User: Which surface of the target does this nanobody cover?

Target, from immunoglobulin-like and fibronectin type III domain-containing protein 1 of Clupeocephala: MLLVGIKKKSKVPGVMITQYVEEIPEGKSHPDFTRKPIALTIQEGKLAIFKAICVGEPYPTVTWGRNNGEVTDPEKYQPKFDPNSLEHTLEMPNIKSEQADTYKCFAVNEFGKAVVTVMLNIIEVGYKKKKAQATTETR

Starting nanobody: QVQLAESGGGLVQPGGSLRLSCSASGGSFDFFYMGWYRQAPGKQRELVASIQNGGGTTTNYADSVKGRFTISRDNVEKRVYLEMNNLKPEDTAVYYCNAVRYADPYWGQGTQVTVSS

Folding the sequences together gives this model.
């Protein structure tokens, strides 16, 4: 299998696209993200959701990853797929500050690979909340 | 790094059943999307089934096996299975276990499945 790498630069800040393609028989195609996730800044404790739409024939295997850890804990990371819209989501309920990271969505079939890189930033709220509560209690 | 070993292949009559097993060692099994591919002589390797990493249940199947094959995983035993029912001669191939983390695939050595009367 001979793969040809094509890097595509996204116009969206915090989003980068890398795509590897191979010679493709008629009726087949490499993976392609037709909707890319958008960089997020989310308040701690809220729900963060990345969304992507991917195409390809055969339909690719779509996976999620991050730079400083793994996207495997089902209480923190809930990947979902809607076969009607081809939409993949990574739902991250009750977001915690340690989940701030660079995330990646990967798509792979026998004819190529595609990777979208996206930033998650988190606004820490607990520090301010604890100070406010402590001030109230010292009365 | 992960190392994969398949078992459960063999000769079976049309309409029969087989259960393939793949054991994984090394690496963190939970991190990998697992799958089965097959390759018949003179043909390209094709996806048969895949299952998401961790405790998720998202699966994907080739149209030619949907309804007949079932992929599952056991994260405690670090195994992935392919239950193959109602086997047909066109299912004859070497079946490969596959693990994908990010865009990096790892492969087993393969196990032969032959469906013949």
């Amino acid at each position: 299998m001979l793969l040809v790498g094509i890097k595509k630069k996204s116009k969206v800040p915090g989003v980068m696209i890398t795509q590897y393609v191979e010679e493709i028989p008629e009726g087949k195609s490499h993976p392609d993200f037709t909707r890319k996730p958008i960089a997020l800044t989310i308040q701690e404790g809220k729900l963060a959701i990345f969304k992507a739409i991917c195409v390809g024939e055969p339909y690719p295997t779509v996976t999620w990853g991050r730079n400083n850890g793994e996207v495997t804990d089902p209480e923190k990371y809930q990947p979902k797929f809607d076969p009607n819209s081809l939409e993949h989501t990574l739902e991250m309920p009750n977001i915690k500050s340690e989940q701030a990271d660079t995330y990646k969505c990967f798509a792979v079939n026998e004819f190529g690979k595609a990777v979208v890189t996206v930033m998650l930033n988190i606004i820490e709220v607990g520090y301010k909340k604890k100070k406010a509560q402590a001030t109230t209690e010292t009365r | 790094q992960v190392q994969l070993a398949e078992s459960g292949g063999g000769l079976v009559q049309p309409g029969g059943s087989l259960r393939l097993s793949c054991s994984a060692s090394g690496g963190s099994f939970d991190f990998f999307y697992m799958g089965w591919y097959r390759q018949a002589p003179g043909k390209q390797r094709e996806l048969v089934a895949s299952i998401q990493n961790g405790g998720g249940t998202t699966t994907n199947y080739a149209d030619s096996v949907k309804g007949r094959f079932t992929i599952s995983r056991d994260n405690v035993e670090k195994r992935v299975y392919l239950e193959m029912n109602n086997l047909k001669p066109e299912d004859t191939a070497v079946y490969y276990c596959n693990a994908v983390r990010y865009a990096d695939p790892y492969w087993g050595q393969g196990t032969q499945v032959t469906v013949s009367s």

Advisor: It covers a face of strands carrying the target's Thr63, Phe106 and Lys113, plus a loop carrying Glu70 and Thr72. Numbering runs sequentially along each chain, without an antibody scheme. Every structure and binding outcome here comes from computation rather than experiment. Each candidate is compared with the parent, the best design so far.

User: Binder Tyr102 rests against target Gly65 and Phe106 and hydrogen-bonds to Glu70. What does tyrosine 102 to arginine do?

Advisor: Predicted binding is much stronger, and this becomes the parent. Arg102 keeps the Phe106 contact and forms backbone hydrogen bonds with target Thr63 and Arg66, which probably anchor the binder's CDR3 loop.

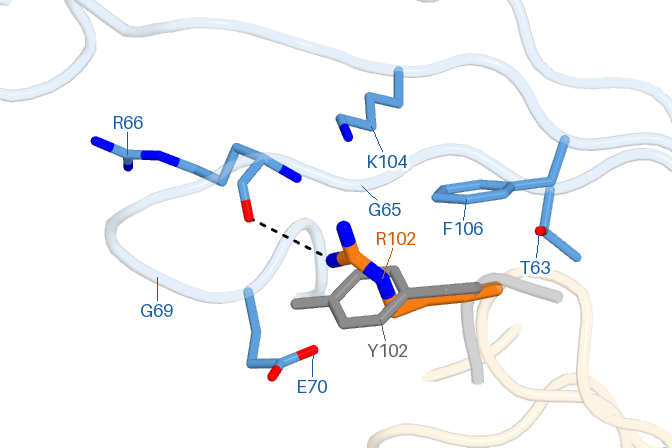
Tyrosine 102 to arginine near target Thr63, Arg66 and Phe106, with the old side chain gray, the new orange and target residues blue. Throughout, dashed lines are the polar contacts of just the one model drawn; the description keeps to bonds found in a majority of the models.

User: What about phenylalanine 31 to asparagine with glycine 55 to threonine? Phe31 contacts target Glu70; Gly55 grazes Thr72 and Pro74.

Advisor: Predicted binding is essentially unchanged, so the parent stays. Asn31 still meets Glu70 and Thr55 grazes Pro74, suggesting the aromatic ring is dispensable.

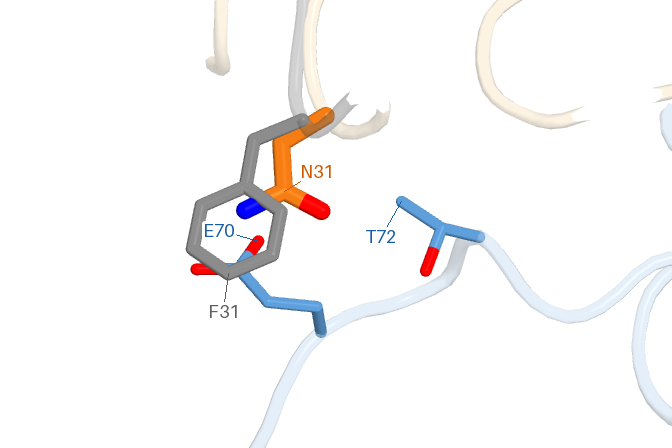
Phenylalanine 31 to asparagine near target Glu70 and Thr72.

User: And tyrosine 33 to glutamate with valine 100 to threonine? The originals touch target Thr63 and Thr61, respectively.

Advisor: This candidate underperforms badly in silico and is dropped. No reliable pose emerges; perhaps smaller or more polar groups cover these threonines poorly.

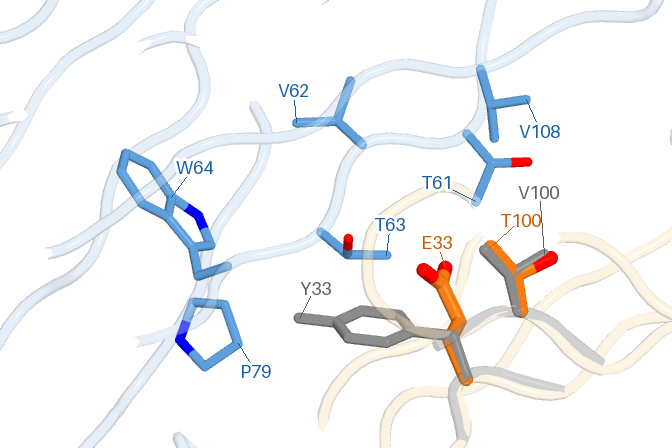
Tyrosine 33 to glutamate and valine 100 to threonine, overlaid on the parent's pose near target Thr61 and Thr63.

User: Phe31 contacts target Glu70, and binder Asp104 just reaches target Lys113. How about phenylalanine 31 to arginine with aspartate 104 to glutamate?

Advisor: Predicted binding is much weaker, so neither is kept. Salt bridges form with Glu70 and Lys113, but binder Arg102 loses its backbone hydrogen bond to target Thr63, which may matter more.

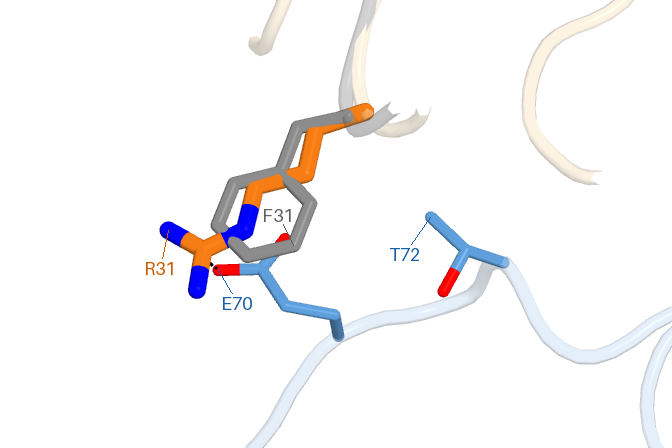
Phenylalanine 31 to arginine near target Glu70 and Thr72.

User: What of aspartate 30 to asparagine with threonine 58 to serine? Asp30 brushes target Thr72; Thr58 hydrogen-bonds to target Pro79's backbone.

Advisor: The pair outperforms in silico and is carried forward. Asn30 still brushes Thr72, while Ser58 only skims Pro79. These contacts don't explain the gain.

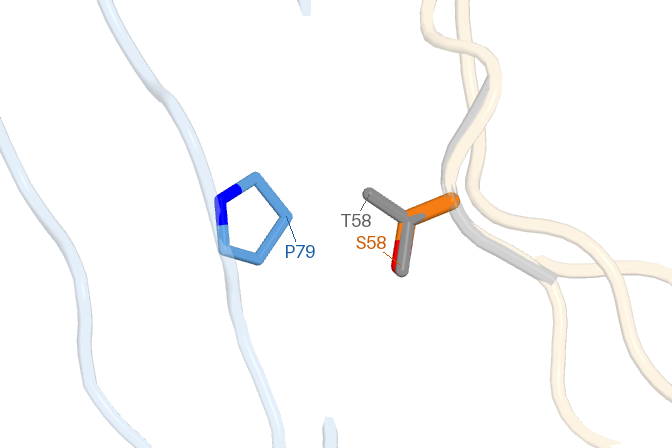
Threonine 58 to serine beside target Pro79.

User: Ala103 lies against target Phe106 and Lys113. How does alanine 103 to valine fare?

Advisor: It underperforms in silico, so alanine stays. Valine reaches the same partners, while binder Phe31 loses contact with target Thr72. Branching near the backbone may fit awkwardly.

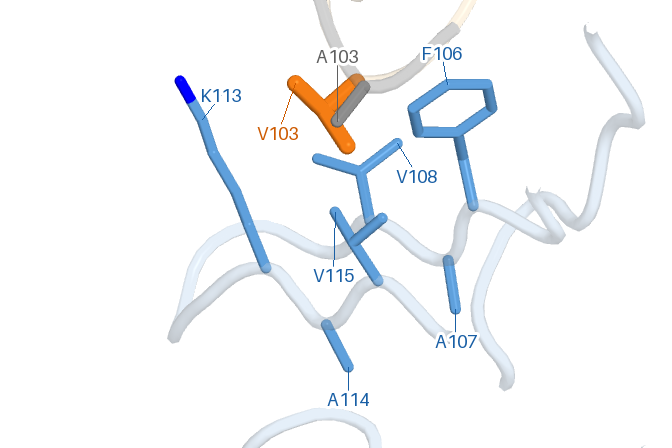
Alanine 103 to valine near target Phe106 and Lys113.

User: And asparagine 30 to aspartate with valine 100 to isoleucine? Asn30 grazes target Thr72; Val100 covers target Thr61 and Thr63.

Advisor: Predicted binding is weaker, and the parent stands. Ile100 keeps only Thr61, while binder Asn53 and Pro105 lose their packing against target Thr72 and Val108. Extra bulk may disturb the fit, though the restored charge could contribute.

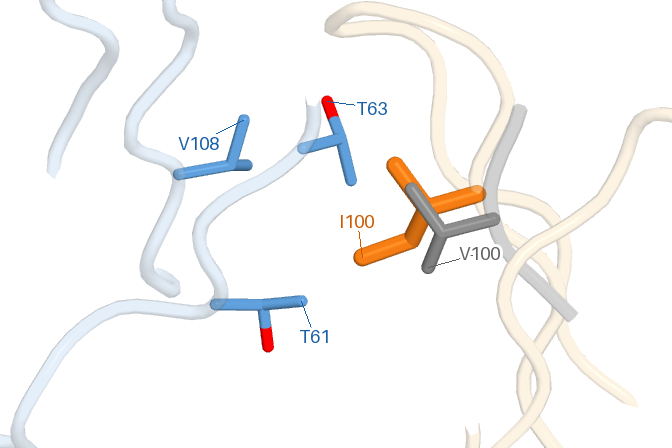
Valine 100 to isoleucine near target Thr61, Thr63 and Val108.

User: What if valine 100 to isoleucine accompanies arginine 102 to tyrosine? Val100 covers those same threonines; Arg102 engages target Thr63, Arg66 and Phe106.

Advisor: In silico, that underperforms heavily and is discarded. Its placement is uncertain, but the result fits the earlier preference for arginine.

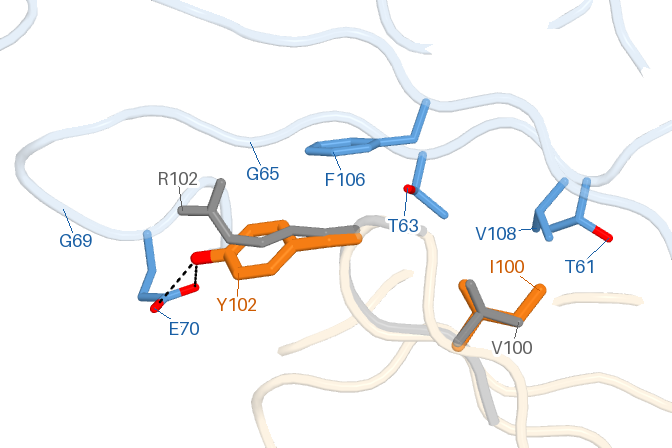
Arginine 102 to tyrosine and valine 100 to isoleucine near target Thr61, Thr63 and Phe106.

User: In CDR2, Gln52 touches target Pro79, while Asn53 touches target Thr72 and hydrogen-bonds to Val71's backbone. What about glutamine 52 to glutamate with asparagine 53 to glutamine?

Advisor: Predicted binding is stronger, making this the parent. Glu52 stays on Pro79. Gln53 keeps the Val71 bond, lies against target Thr63 and Trp64, and bonds to Trp64's backbone. Binder Gly55 gains a backbone-to-backbone bond with Thr72, and binder Tyr33 moves from Thr63 to target Thr61. Glutamine's longer reach plausibly helps, although neither substitution is isolated.

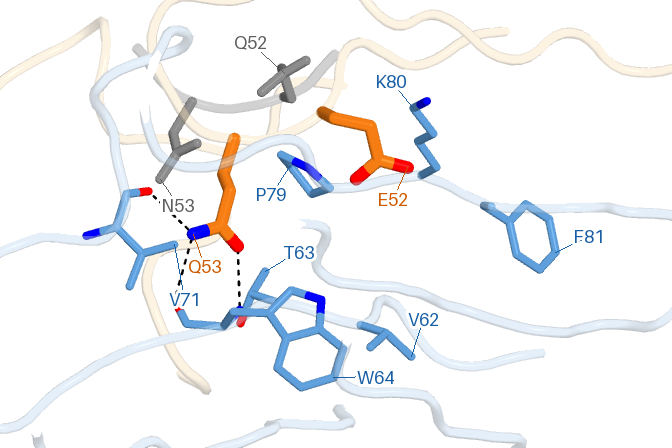
Asparagine 53 to glutamine and glutamine 52 to glutamate near target Trp64, Val71 and Pro79.

User: And glutamine 53 to valine with proline 105 to valine? Gln53 engages target Thr63, Trp64 and Val71; Pro105 sits on target Val108.

Advisor: The parent stays, as predicted binding is far weaker. Val105 still meets Val108, but Val53 only contacts target Thr72, and binder Gly55's backbone bond disappears. Losing the amide's hydrogen bonds is a likely contributor.

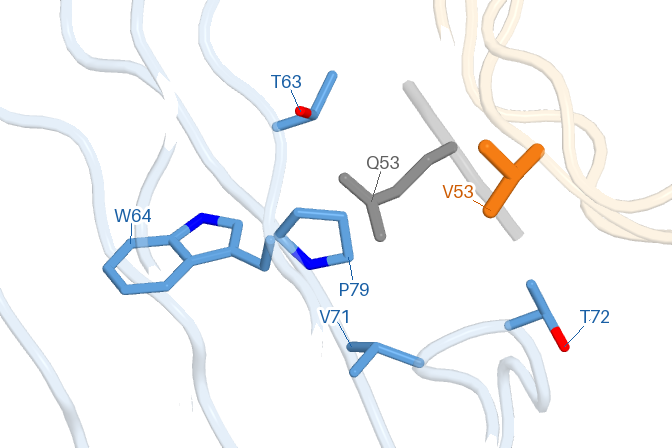
Glutamine 53 to valine near target Trp64, Val71 and Thr72.

User: Ser58 skims target Pro79. What does serine 58 to asparagine do?

Advisor: It underperforms sharply in silico and is dropped. Asn58 hydrogen-bonds to Pro79's backbone, but binder Phe31, Glu52 and Gln53 lose packing against target Thr72, Pro79 and Thr63, respectively. The new bond seemingly comes at its neighbors' expense.

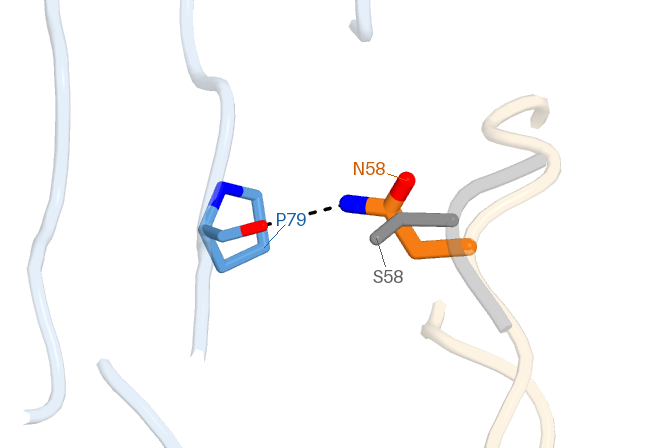
Serine 58 to asparagine beside target Pro79.

User: How about glycine 55 to alanine with arginine 101 to phenylalanine? Gly55 bonds to target Thr72's backbone; Arg101 forms a salt bridge with target Glu70.

Advisor: Predicted binding is much weaker, so both originals remain. There is no dependable pose to inspect. Losing either the charge pair or glycine's flexibility could be responsible.

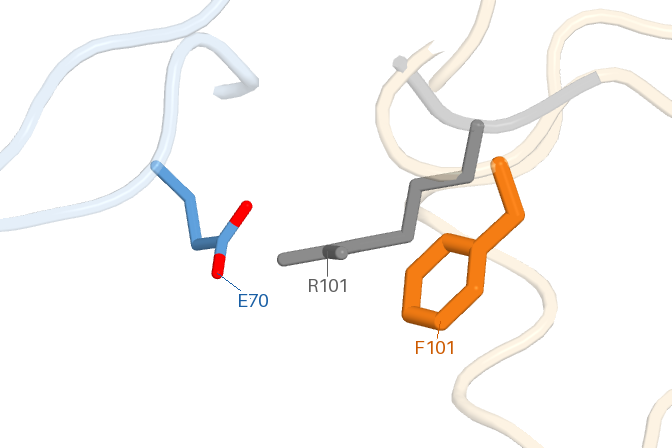
Arginine 101 to phenylalanine, overlaid on the parent's pose beside target Glu70.

User: Phe31 now rests on target Thr72, and Ala103 on target Phe106 and Lys113. What of phenylalanine 31 to lysine with alanine 103 to tryptophan?

Advisor: This candidate outperforms in silico and becomes the parent. Lys31 keeps Thr72 and forms a salt bridge with target Glu70. Trp103 retains alanine's partners and extends to target Ala114 and Val115, which valine did not. Either gain may outweigh binder Gln53's lost contact with target Thr63.

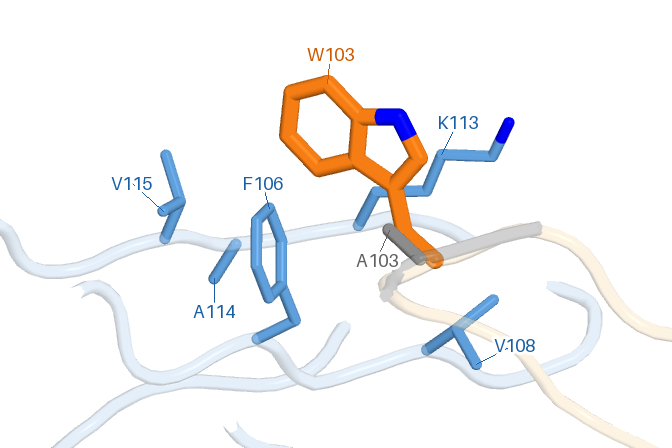
Alanine 103 to tryptophan near target Phe106, Lys113, Ala114 and Val115.

User: And serine 58 to tyrosine with proline 105 to leucine? Ser58 lightly brushes target Pro79 and Lys80; Pro105 contacts target Val108.

Advisor: By a wide margin, it underperforms in silico and is set aside. Tyr58 presses against Pro79 and Lys80, and Leu105 keeps Val108, but the pose shifts. Binder Gln53 and Gly55 lose their bonds to target Trp64 and Thr72, perhaps because added bulk displaces CDR2.

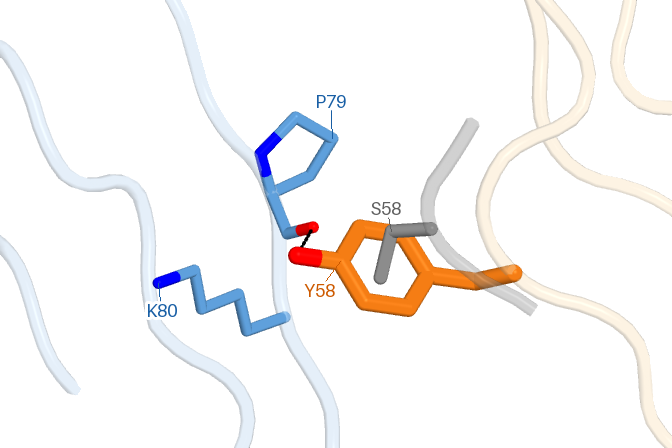
Serine 58 to tyrosine near target Pro79 and Lys80.

User: Gln53 lies against target Trp64 and bonds to its backbone and Val71's. What about glutamine 53 to tryptophan?

Advisor: Predicted binding is far weaker, and glutamine stays. The binder cannot be placed reliably; presumably the bulky ring cannot reproduce the amide's bonds.

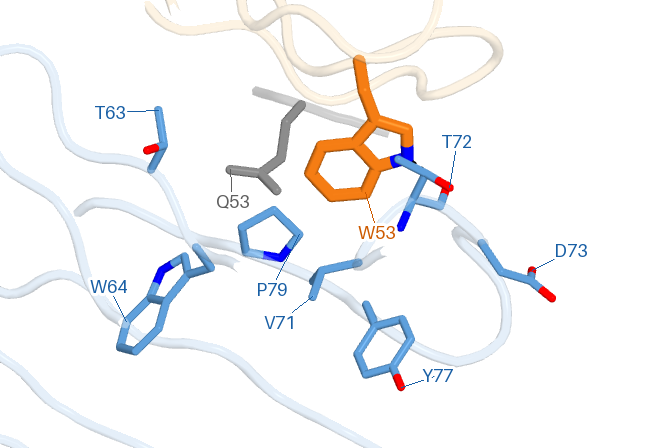
Glutamine 53 to tryptophan near target Trp64, Val71 and Thr72.

User: Where does that leave the design?

Advisor: The best overall is the candidate that introduces Lys31 and Trp103. It also carries Asn30, Glu52, Gln53, Ser58 and Arg102, and its predicted binding is much stronger than the starting nanobody's, with a confidently modelled interface.

Final sequence: QVQLAESGGGLVQPGGSLRLSCSASGGSFNKFYMGWYRQAPGKQRELVASIEQGGGTSTNYADSVKGRFTISRDNVEKRVYLEMNNLKPEDTAVYYCNAVRRWDPYWGQGTQVTVSS

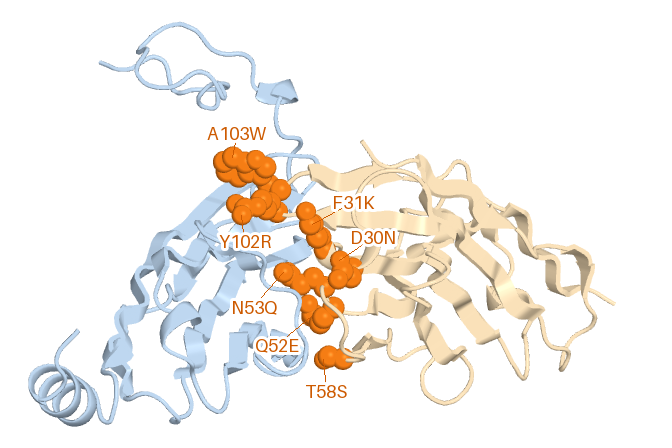
The final complex, with the target pale blue, the binder pale orange and side chains differing from the start as orange spheres.

User: What does this target want from a binder?

Advisor: The predictions favor hydrogen bonds to its exposed backbone: from binder Arg102 to Arg66, from Gln53 to Trp64 and Val71, and from Gly55 to Thr72, alongside Arg102's backbone bond with Thr63. The favored design sets positive Lys31 and Arg101 beside target Glu70, and negative Asp104 beside target Lys113. A broad aromatic at binder position 103 covers the target's Phe106 and Val115 patch, while binder Tyr33, Val100 and Pro105 cover target Thr61, Thr63 and Val108.

The predictions disfavor hydrophobic replacements at binder position 53, valine at 103 and side chains larger than serine at 58. Paired substitutions also suggest leaving Tyr33, Val100, Arg101 and Pro105 alone. Even a new salt bridge or hydrogen bond can accompany weaker predicted binding when existing contacts are lost.